Designing a minibinder against ArsR

The target is the regulatory protein ArsR from Pseudomonadota.

Target sequence: MAKFLTDLDRTFSALADPTRRAIVSRLCDGPKSVSELAEPFEIALPSLLKHVRVLEQSGLVRSEKIGRVRTCSIEPRALQATEAWLQQHISGWQKRLDRMEAHIERMMRKK

Starting binder sequence: SKEEEEVKKNLEEIAKIKFGDRLSEKEIKELAEEQLKEELKIMSPKLAKNFFKIQRDLEKEKLQ

Folding the sequences together gives this model.
Amino acid sequence: MAKFLTDLDRTFSALADPTRRAIVSRLCDGPKSVSELAEPFEIALPSLLKHVRVLEQSGLVRSEKIGRVRTCSIEPRALQATEAWLQQHISGWQKRLDRMEAHIERMMRKK
Amino acid sequence: SKEEEEVKKNLEEIAKIKFGDRLSEKEIKELAEEQLKEELKIMSPKLAKNFFKIQRDLEKEKLQ
């Protein structure tokens, strides 16, 4: 229990940043170099490398040097585990939001 | 805790976005407090902090 929650804590900590979510989204289209990832964000390369390092430490992304180019890609096993958890809990969150709205509607009808 | 307080703030922001036209600020805070208790039955405070930060960000993006 605690180890599983700790692994998810790292994953969600890594994804709590909009830039890192965008990086992951772009890598879902296929491997990309660090330079390619940095271009659309208009951030300094050292700052992008910090984001990549956080994603690597979370297990969502791996990088390797191929020649003189460092290439990033999605880690398939970590993504699959994270996706399974998300599907369960996002569906649950939507149901809880629906219940909150229904409760509010009941309150408004009584007065 | 600091994590629980951040979760509550994020839940307040989500409620404000979704129900702010129907609820007072006091009612939003009460709803968030009740929902915080339910969410902590499902997630650790650390996990919930990050999960609902992401959900808040996603709701804000829908407004744009």

Every structure and binding outcome here comes from computation, and none from experiment.

1. Q: Could changing the binder's Ala15 to Phe, Arg22 to Lys and Leu47 to Phe cost it some of its grip? A: No, the predicted grip stays about as before. The starting design has no reliable placement on the target. In the mutant, Phe15 meets the target's Trp93, Leu97 and Met100, Lys22 its Ile104 and Met108, and Phe47 its Phe12 and Trp85. These plausible hydrophobic contacts bring no clear gain, so the starting design remains the incumbent.

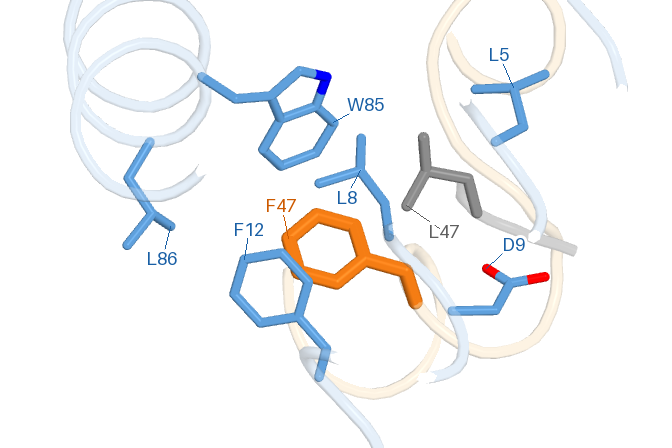
Leu47 to Phe near the target's Phe12 and Trp85, with the old side chain gray, the new one orange and target residues blue. Each close-up shows one of several predicted models, with close polar atoms joined by dashes; the description keeps to bonds found in a majority of the models.

2. Q: Do Lys46 to Ser and Gln55 to Leu make the association less stable? A: No, the modelled association becomes more stable. The binder now has a defined position, with both residues on its third helix. Ser46 grazes the target's Asp9, and Leu55 rests against its Trp93. Leucine probably suits that aromatic surface better than polar glutamine, though either substitution could be responsible. Both carry forward.

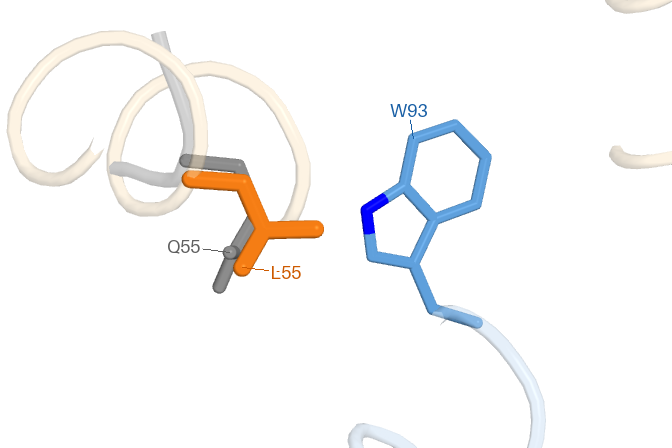
Gln55 to Leu beside the target's Trp93.

3. Q: Is the mutant with Phe19 to Val, Leu23 to Tyr and Lys53 to Ile a stronger binder than the incumbent? A: No, it is predicted to be about equivalent. Phe19 covers the target's Met100, Glu101 and Ile104, whereas valine only brushes Glu101. Tyr23 keeps leucine's contact with the target's Ile104 and adds hydrogen bonds to Glu101 and Glu105. Ile53 stays against the target's Ala16 but loses lysine's hydrogen bond to its backbone. Gains and losses may cancel, and the incumbent stays.

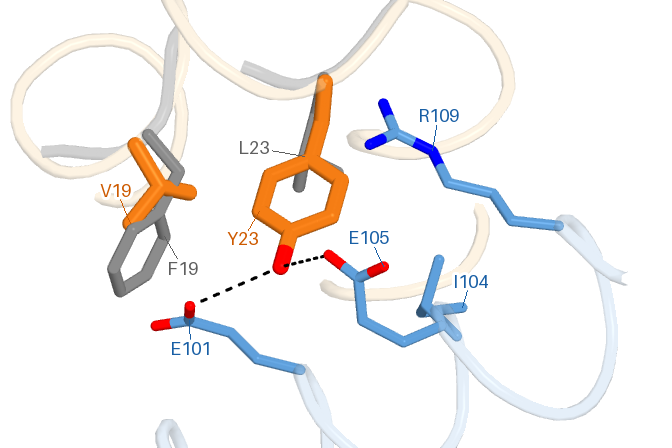
Leu23 to Tyr and Phe19 to Val near the target's Glu101, Ile104 and Glu105, with the old binder laid onto the new pose.

4. Q: If we change Glu39 to Leu, Ser44 to Pro and Phe51 to Tyr, does binding go down? A: Yes, predicted binding drops sharply, and the mutant loses any dependable placement. Leucine cannot make Glu39's salt bridge to the target's Arg96. Proline constrains a loop near the target's Asp9, and tyrosine adds a hydroxyl where Phe51 meets the target's Trp85 and His89. Any of these could hurt, and none is kept.

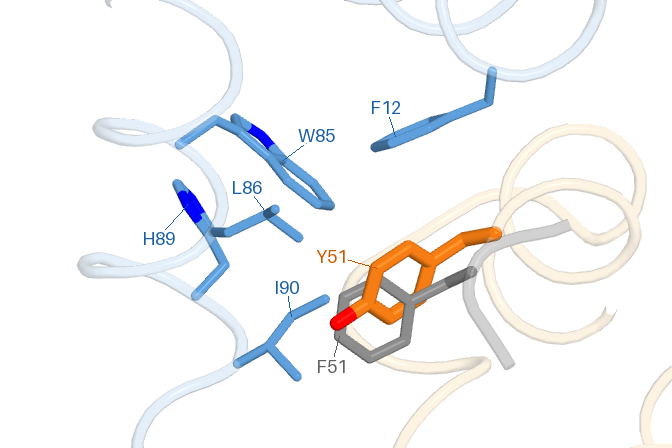
Phe51 to Tyr among the target's Phe12, Trp85, Leu86, His89 and Ile90.

5. Q: Could Phe19 to Ala, Asn50 to Thr and Ile54 to Asp cost the binder some grip? A: Yes, the computed grip loosens greatly, leaving no trustworthy pose. Alanine lacks the ring that covers the target's Met100 and Ile104, and threonine alters the side chain facing its Phe12, Ser13 and Ala16. Aspartate puts a charge where Ile54 meets the target's Phe12, Leu15 and Ala16. That looks costly, but the effects cannot be separated. We keep the incumbent.

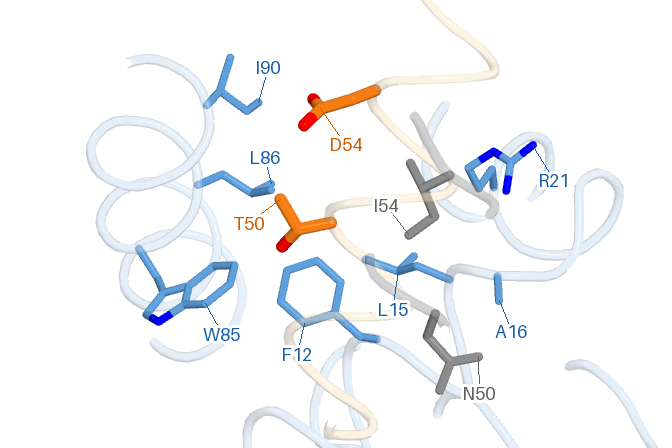
Ile54 to Asp and Asn50 to Thr near the target's Phe12, Leu15 and Ala16, with the mutant laid onto the earlier pose.

6. Q: Does Gln35 to Phe make the association less stable? A: No, predicted stability is about the same. This second-helix position trades the target's Met100 for its Trp93 and Leu97, while the binder's Lys53 loses its hydrogen bond to the target's Ala16 backbone. An aromatic ring appears to be tolerated here without adding much. The substitution is set aside.

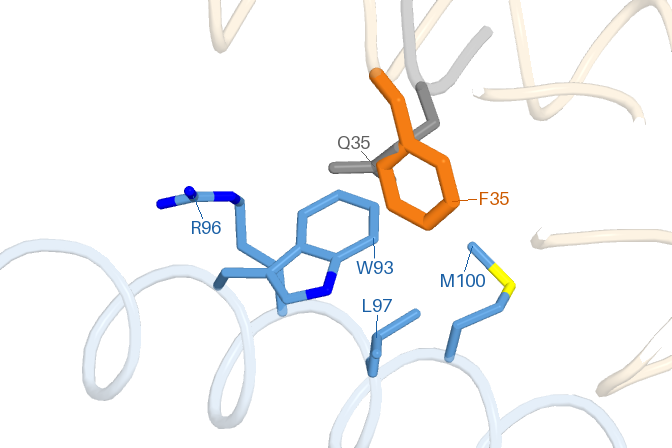
Gln35 to Phe near the target's Trp93, Leu97 and Met100.

7. Q: Is the mutant with Leu23 to Ile, Gln35 to Glu and Glu39 to Gln a stronger binder? A: Yes, it is predicted to be stronger. Ile23 preserves the loop's contact with the target's Ile104. Glu35 retains the target's Met100, gains Trp93 and takes over the salt bridge to Arg96, from which Gln39 largely withdraws. The binder's Glu38 also reaches that arginine. Position 35 may be the better home for the acid, though no mutant tests this alone. All three carry forward.

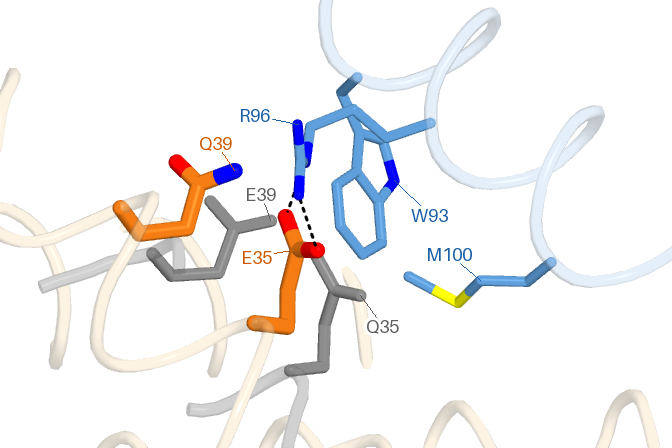
Gln35 to Glu and Glu39 to Gln around the target's Trp93, Arg96 and Met100.

8. Q: If we introduce Ala15 to Leu and Glu59 to Ala, does binding go down? A: No, it holds steady in the model. Leu15, on the first helix, just reaches the target's Leu97 and Met100, where alanine makes no lasting contact. Position 59 stays off the target either way, and the binder's Ile14 loses the target's Trp93. The exchange seems roughly even, and the incumbent stands.

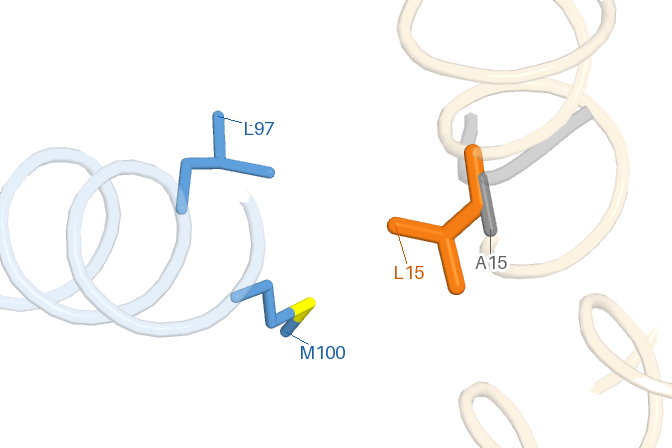
Ala15 to Leu near the target's Leu97 and Met100.

9. Q: Could Glu27 to Leu, Glu35 to Asp and Gln39 to Asp cost the binder some grip? A: Yes, the predicted grip loosens a great deal. Leu27 makes fuller contact with the target's Met107, and both aspartates form salt bridges to its Arg96. Yet the shorter Asp35 and the binder's Glu38 no longer lie snugly along that arginine, and the binder's Arg22 loses its bridge to the target's Glu105. Fit may matter more than extra charge, although the contacts hardly explain so large a fall. Nothing is kept.

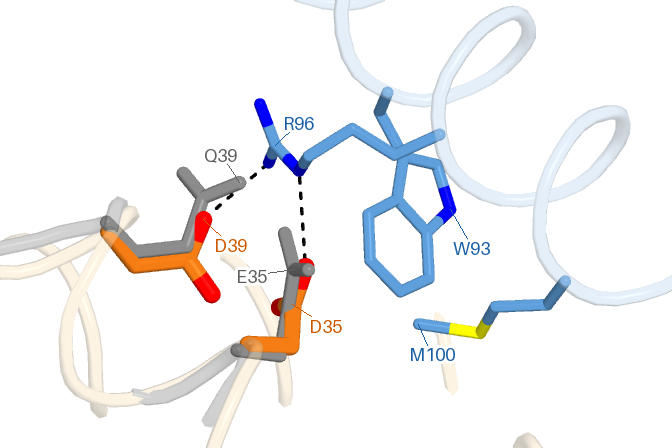
Glu35 to Asp and Gln39 to Asp around the target's Trp93, Arg96 and Met100.

10. Q: Do Arg22 to Leu, Ile42 to Met and Phe52 to Tyr make the association less stable? A: Yes, the computed association becomes far less stable, with no convincing placement. Arg22 pairs with the target's Glu101 and Glu105 while lying across Ile104 and Met108, and leucine cannot supply its charge. Ile42 only skims the target's His89, and Phe52 leans on its Trp93. The lost salt bridges are a likely cause, but the other substitutions may contribute. The incumbent stays.

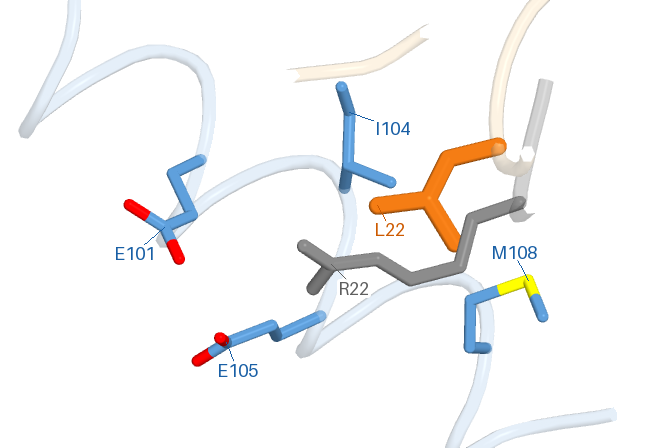
Arg22 to Leu near the target's Glu101, Ile104, Glu105 and Met108.

11. Q: Is the Phe51 to Lys mutant a stronger binder than the incumbent? A: No, it is predicted to be much weaker. Phe51 sits among the target's Phe12, Trp85, Leu86 and Ile90. Lysine loses Ile90 and brings a charge into this hydrophobic pocket, which probably favors a nonpolar ring. Distant contacts suffer too, including the bridge from the binder's Arg22 to the target's Glu105. Phe51 is retained.

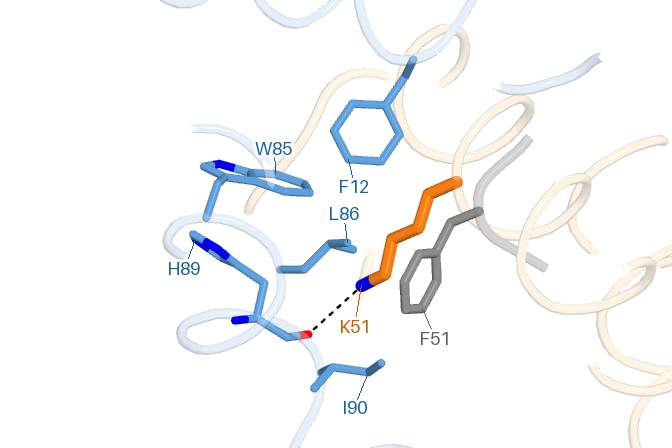
Phe51 to Lys among the target's Phe12, Trp85, Leu86 and Ile90.

12. Q: If we introduce Ala15 to Leu and Lys18 to His, does binding go down? A: No, predicted binding holds steady. Leu15 gains contact with the target's Met100, and His18 meets its Leu97 just as lysine does. The binder's Ile14 again loses the target's Trp93, and its Asn50 loses the target's Ser13, perhaps offsetting the gain. Neither substitution is adopted.

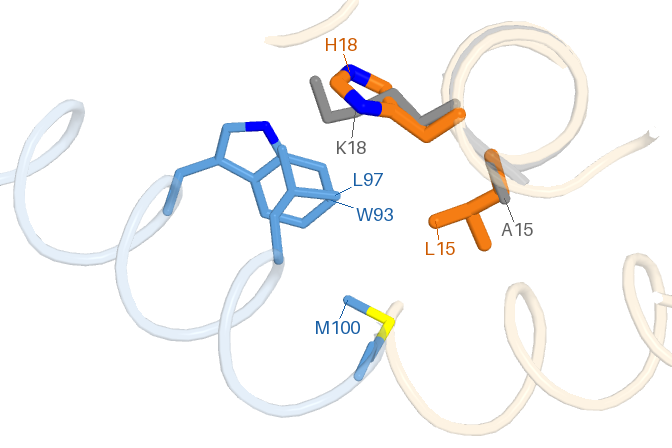
Lys18 to His and Ala15 to Leu near the target's Leu97 and Met100.

13. Q: Could Phe19 to Leu, Gln39 to Tyr and Leu55 to Tyr cost the binder some grip? A: Yes, the modelled grip loosens severely, and the binder's position becomes uncertain. Leucine offers less surface to the target's Met100 and Ile104, while both tyrosines add bulk near its Trp93. Since the earlier mutant with Val19 holds its own, shrinking position 19 need not be the cause, and crowding at the tryptophan is another possibility. The incumbent remains.

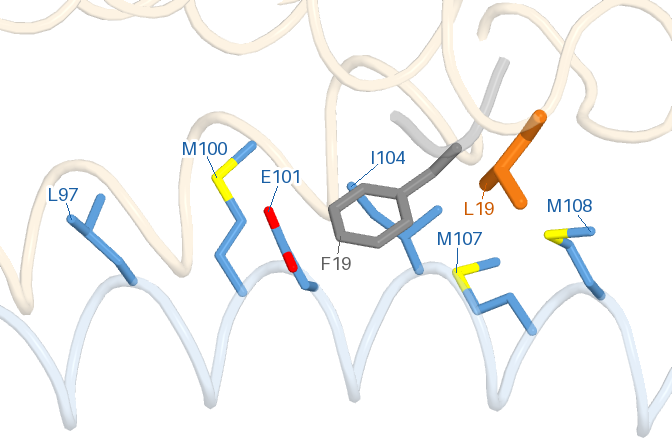
Phe19 to Leu near the target's Met100, Glu101 and Ile104.

14. Q: Do Leu36 to Arg, Ser44 to Lys and Leu58 to Phe make the association less stable? A: No, it is predicted to become more stable. Where serine only grazes the target's Asp9, Lys44 reaches from its loop to form a salt bridge. Phe58 makes a new, light contact with the target's Arg21, and position 36 stays clear of the target. The charge pair is the most evident explanation, though it is not isolated. All three carry forward.

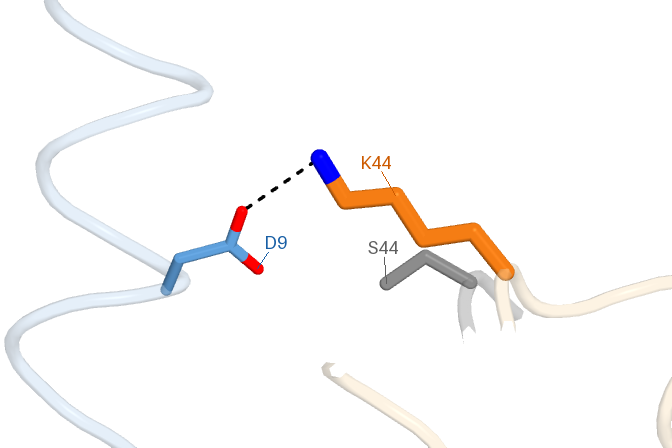
Ser44 to Lys beside the target's Asp9.

15. Q: Is the mutant with Glu35 to Tyr and Phe52 to Val a stronger binder? A: No, it is computed to be far weaker. Tyr35 gains the target's Leu97 but gives up Met100 and the salt bridge to Arg96. Valine loses Phe52's contact with the target's Trp93. An aromatic residue at position 35 is tolerated earlier, but there Glu39 is available to pair with the arginine. Losing that pairing, the ring at position 52, or both could explain the fall. We keep neither.

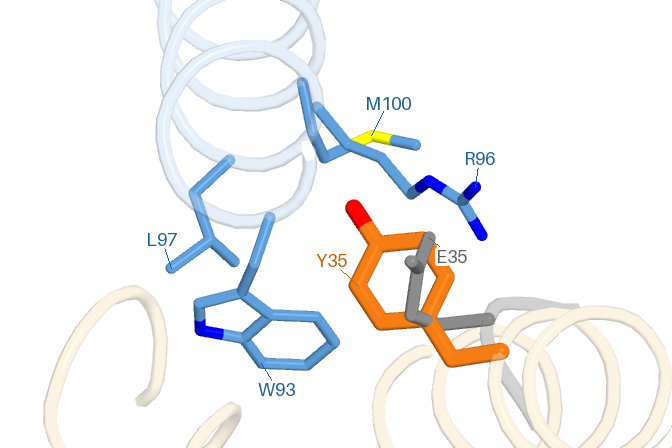
Glu35 to Tyr near the target's Trp93, Arg96, Leu97 and Met100.

16. Q: If we introduce Ala15 to Leu by itself, does binding go down? A: No, predicted binding goes up. Leucine reaches the target's Met100 across a gap that alanine leaves open, and no other contact is lost. The added hydrophobic contact probably helps. Earlier mutants with Leu or Phe here show no gain, but they have other substitutions and different backgrounds, so the benefit may depend on context. Leu15 carries forward.

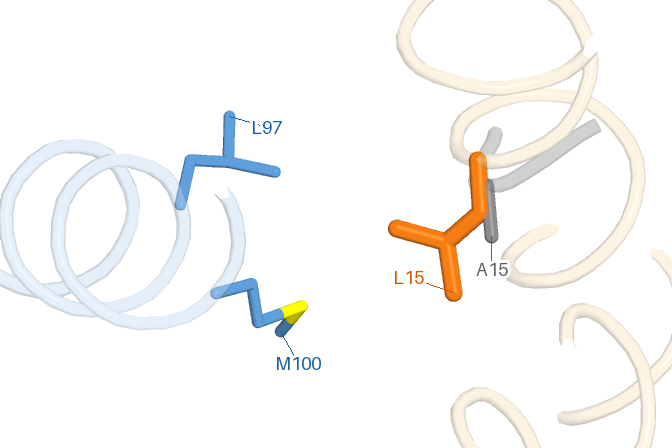
Ala15 to Leu beside the target's Leu97 and Met100.

17. Q: Could Ile54 to Trp cost the binder some grip? A: Yes, the predicted grip loosens drastically. Isoleucine fits against the target's Phe12, Leu15 and Ala16, whereas tryptophan leaves them for Ile90. The binder's Asn50 and Lys53 lose their contacts with the target's Ala16, and its Asp57 loses contact with the target's Arg21. The large ring seems to displace the third helix, suggesting that size matters here alongside hydrophobicity. Ile54 stays.

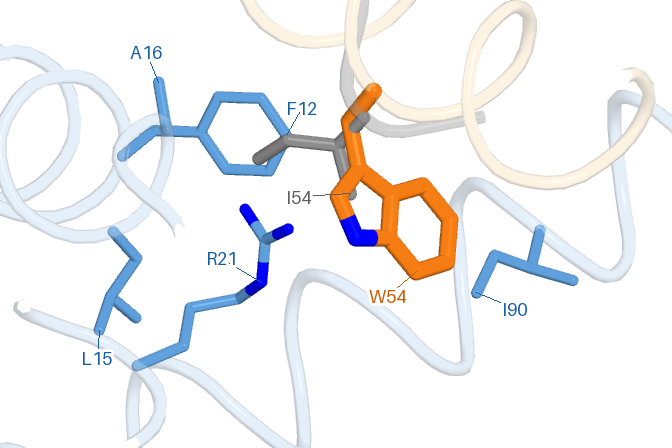
Ile54 to Trp near the target's Phe12, Leu15, Ala16 and Ile90.

18. Q: Does Lys44 to Arg make the association less stable? A: No, computed stability is about the same. Both side chains lie against the target's Asp9 and form a salt bridge with it, so either long, positive residue appears to serve. The incumbent keeps Lys44.

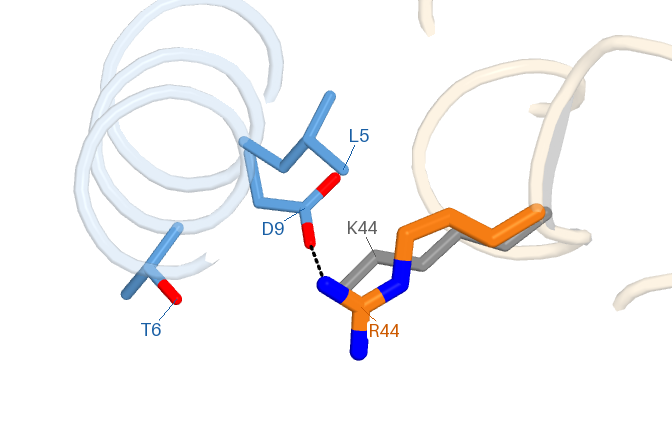
Lys44 to Arg beside the target's Asp9.

The best design overall is mutant 16, which accumulates the substitutions of mutants 2, 7, 14 and 16. It has a confidently modelled interface and is predicted to bind far better than the starting design.

Final binder sequence: SKEEEEVKKNLEEILKIKFGDRISEKEIKELAEEERKEQLKIMKPSLAKNFFKILRDFEKEKLQ

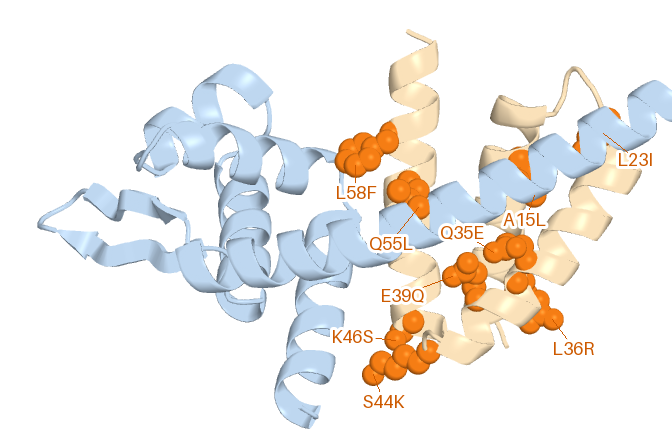
The final complex, with the target pale blue, the binder pale orange and side chains that differ from the start as orange spheres.

What does this target want from a binder? The predictions favor a close-fitting hydrophobic core, with the clearest evidence on the binder's third helix. Position 51 suits a nonpolar ring against the target's Trp85, Leu86 and Ile90, and position 54 a compact hydrophobic side chain against its Phe12, Leu15 and Ala16. The binder's Leu11, Phe52 and Leu55 cover the target's Trp93, while its Leu15, Phe19 and Ile23 follow the target's Met100 and Ile104.

Around that core, the predictions favor complementary charges, though these are mostly tested in combination. The binder's Arg22 pairs with the target's Glu101 and Glu105, its Glu35 with the target's Arg96, and Lys or Arg at position 44 with the target's Asp9. They argue against a positive charge at position 51 or a bulky ring at position 54 and, less certainly, against shortening Glu35, removing the charge at position 22 or 35, or crowding the target's Trp93.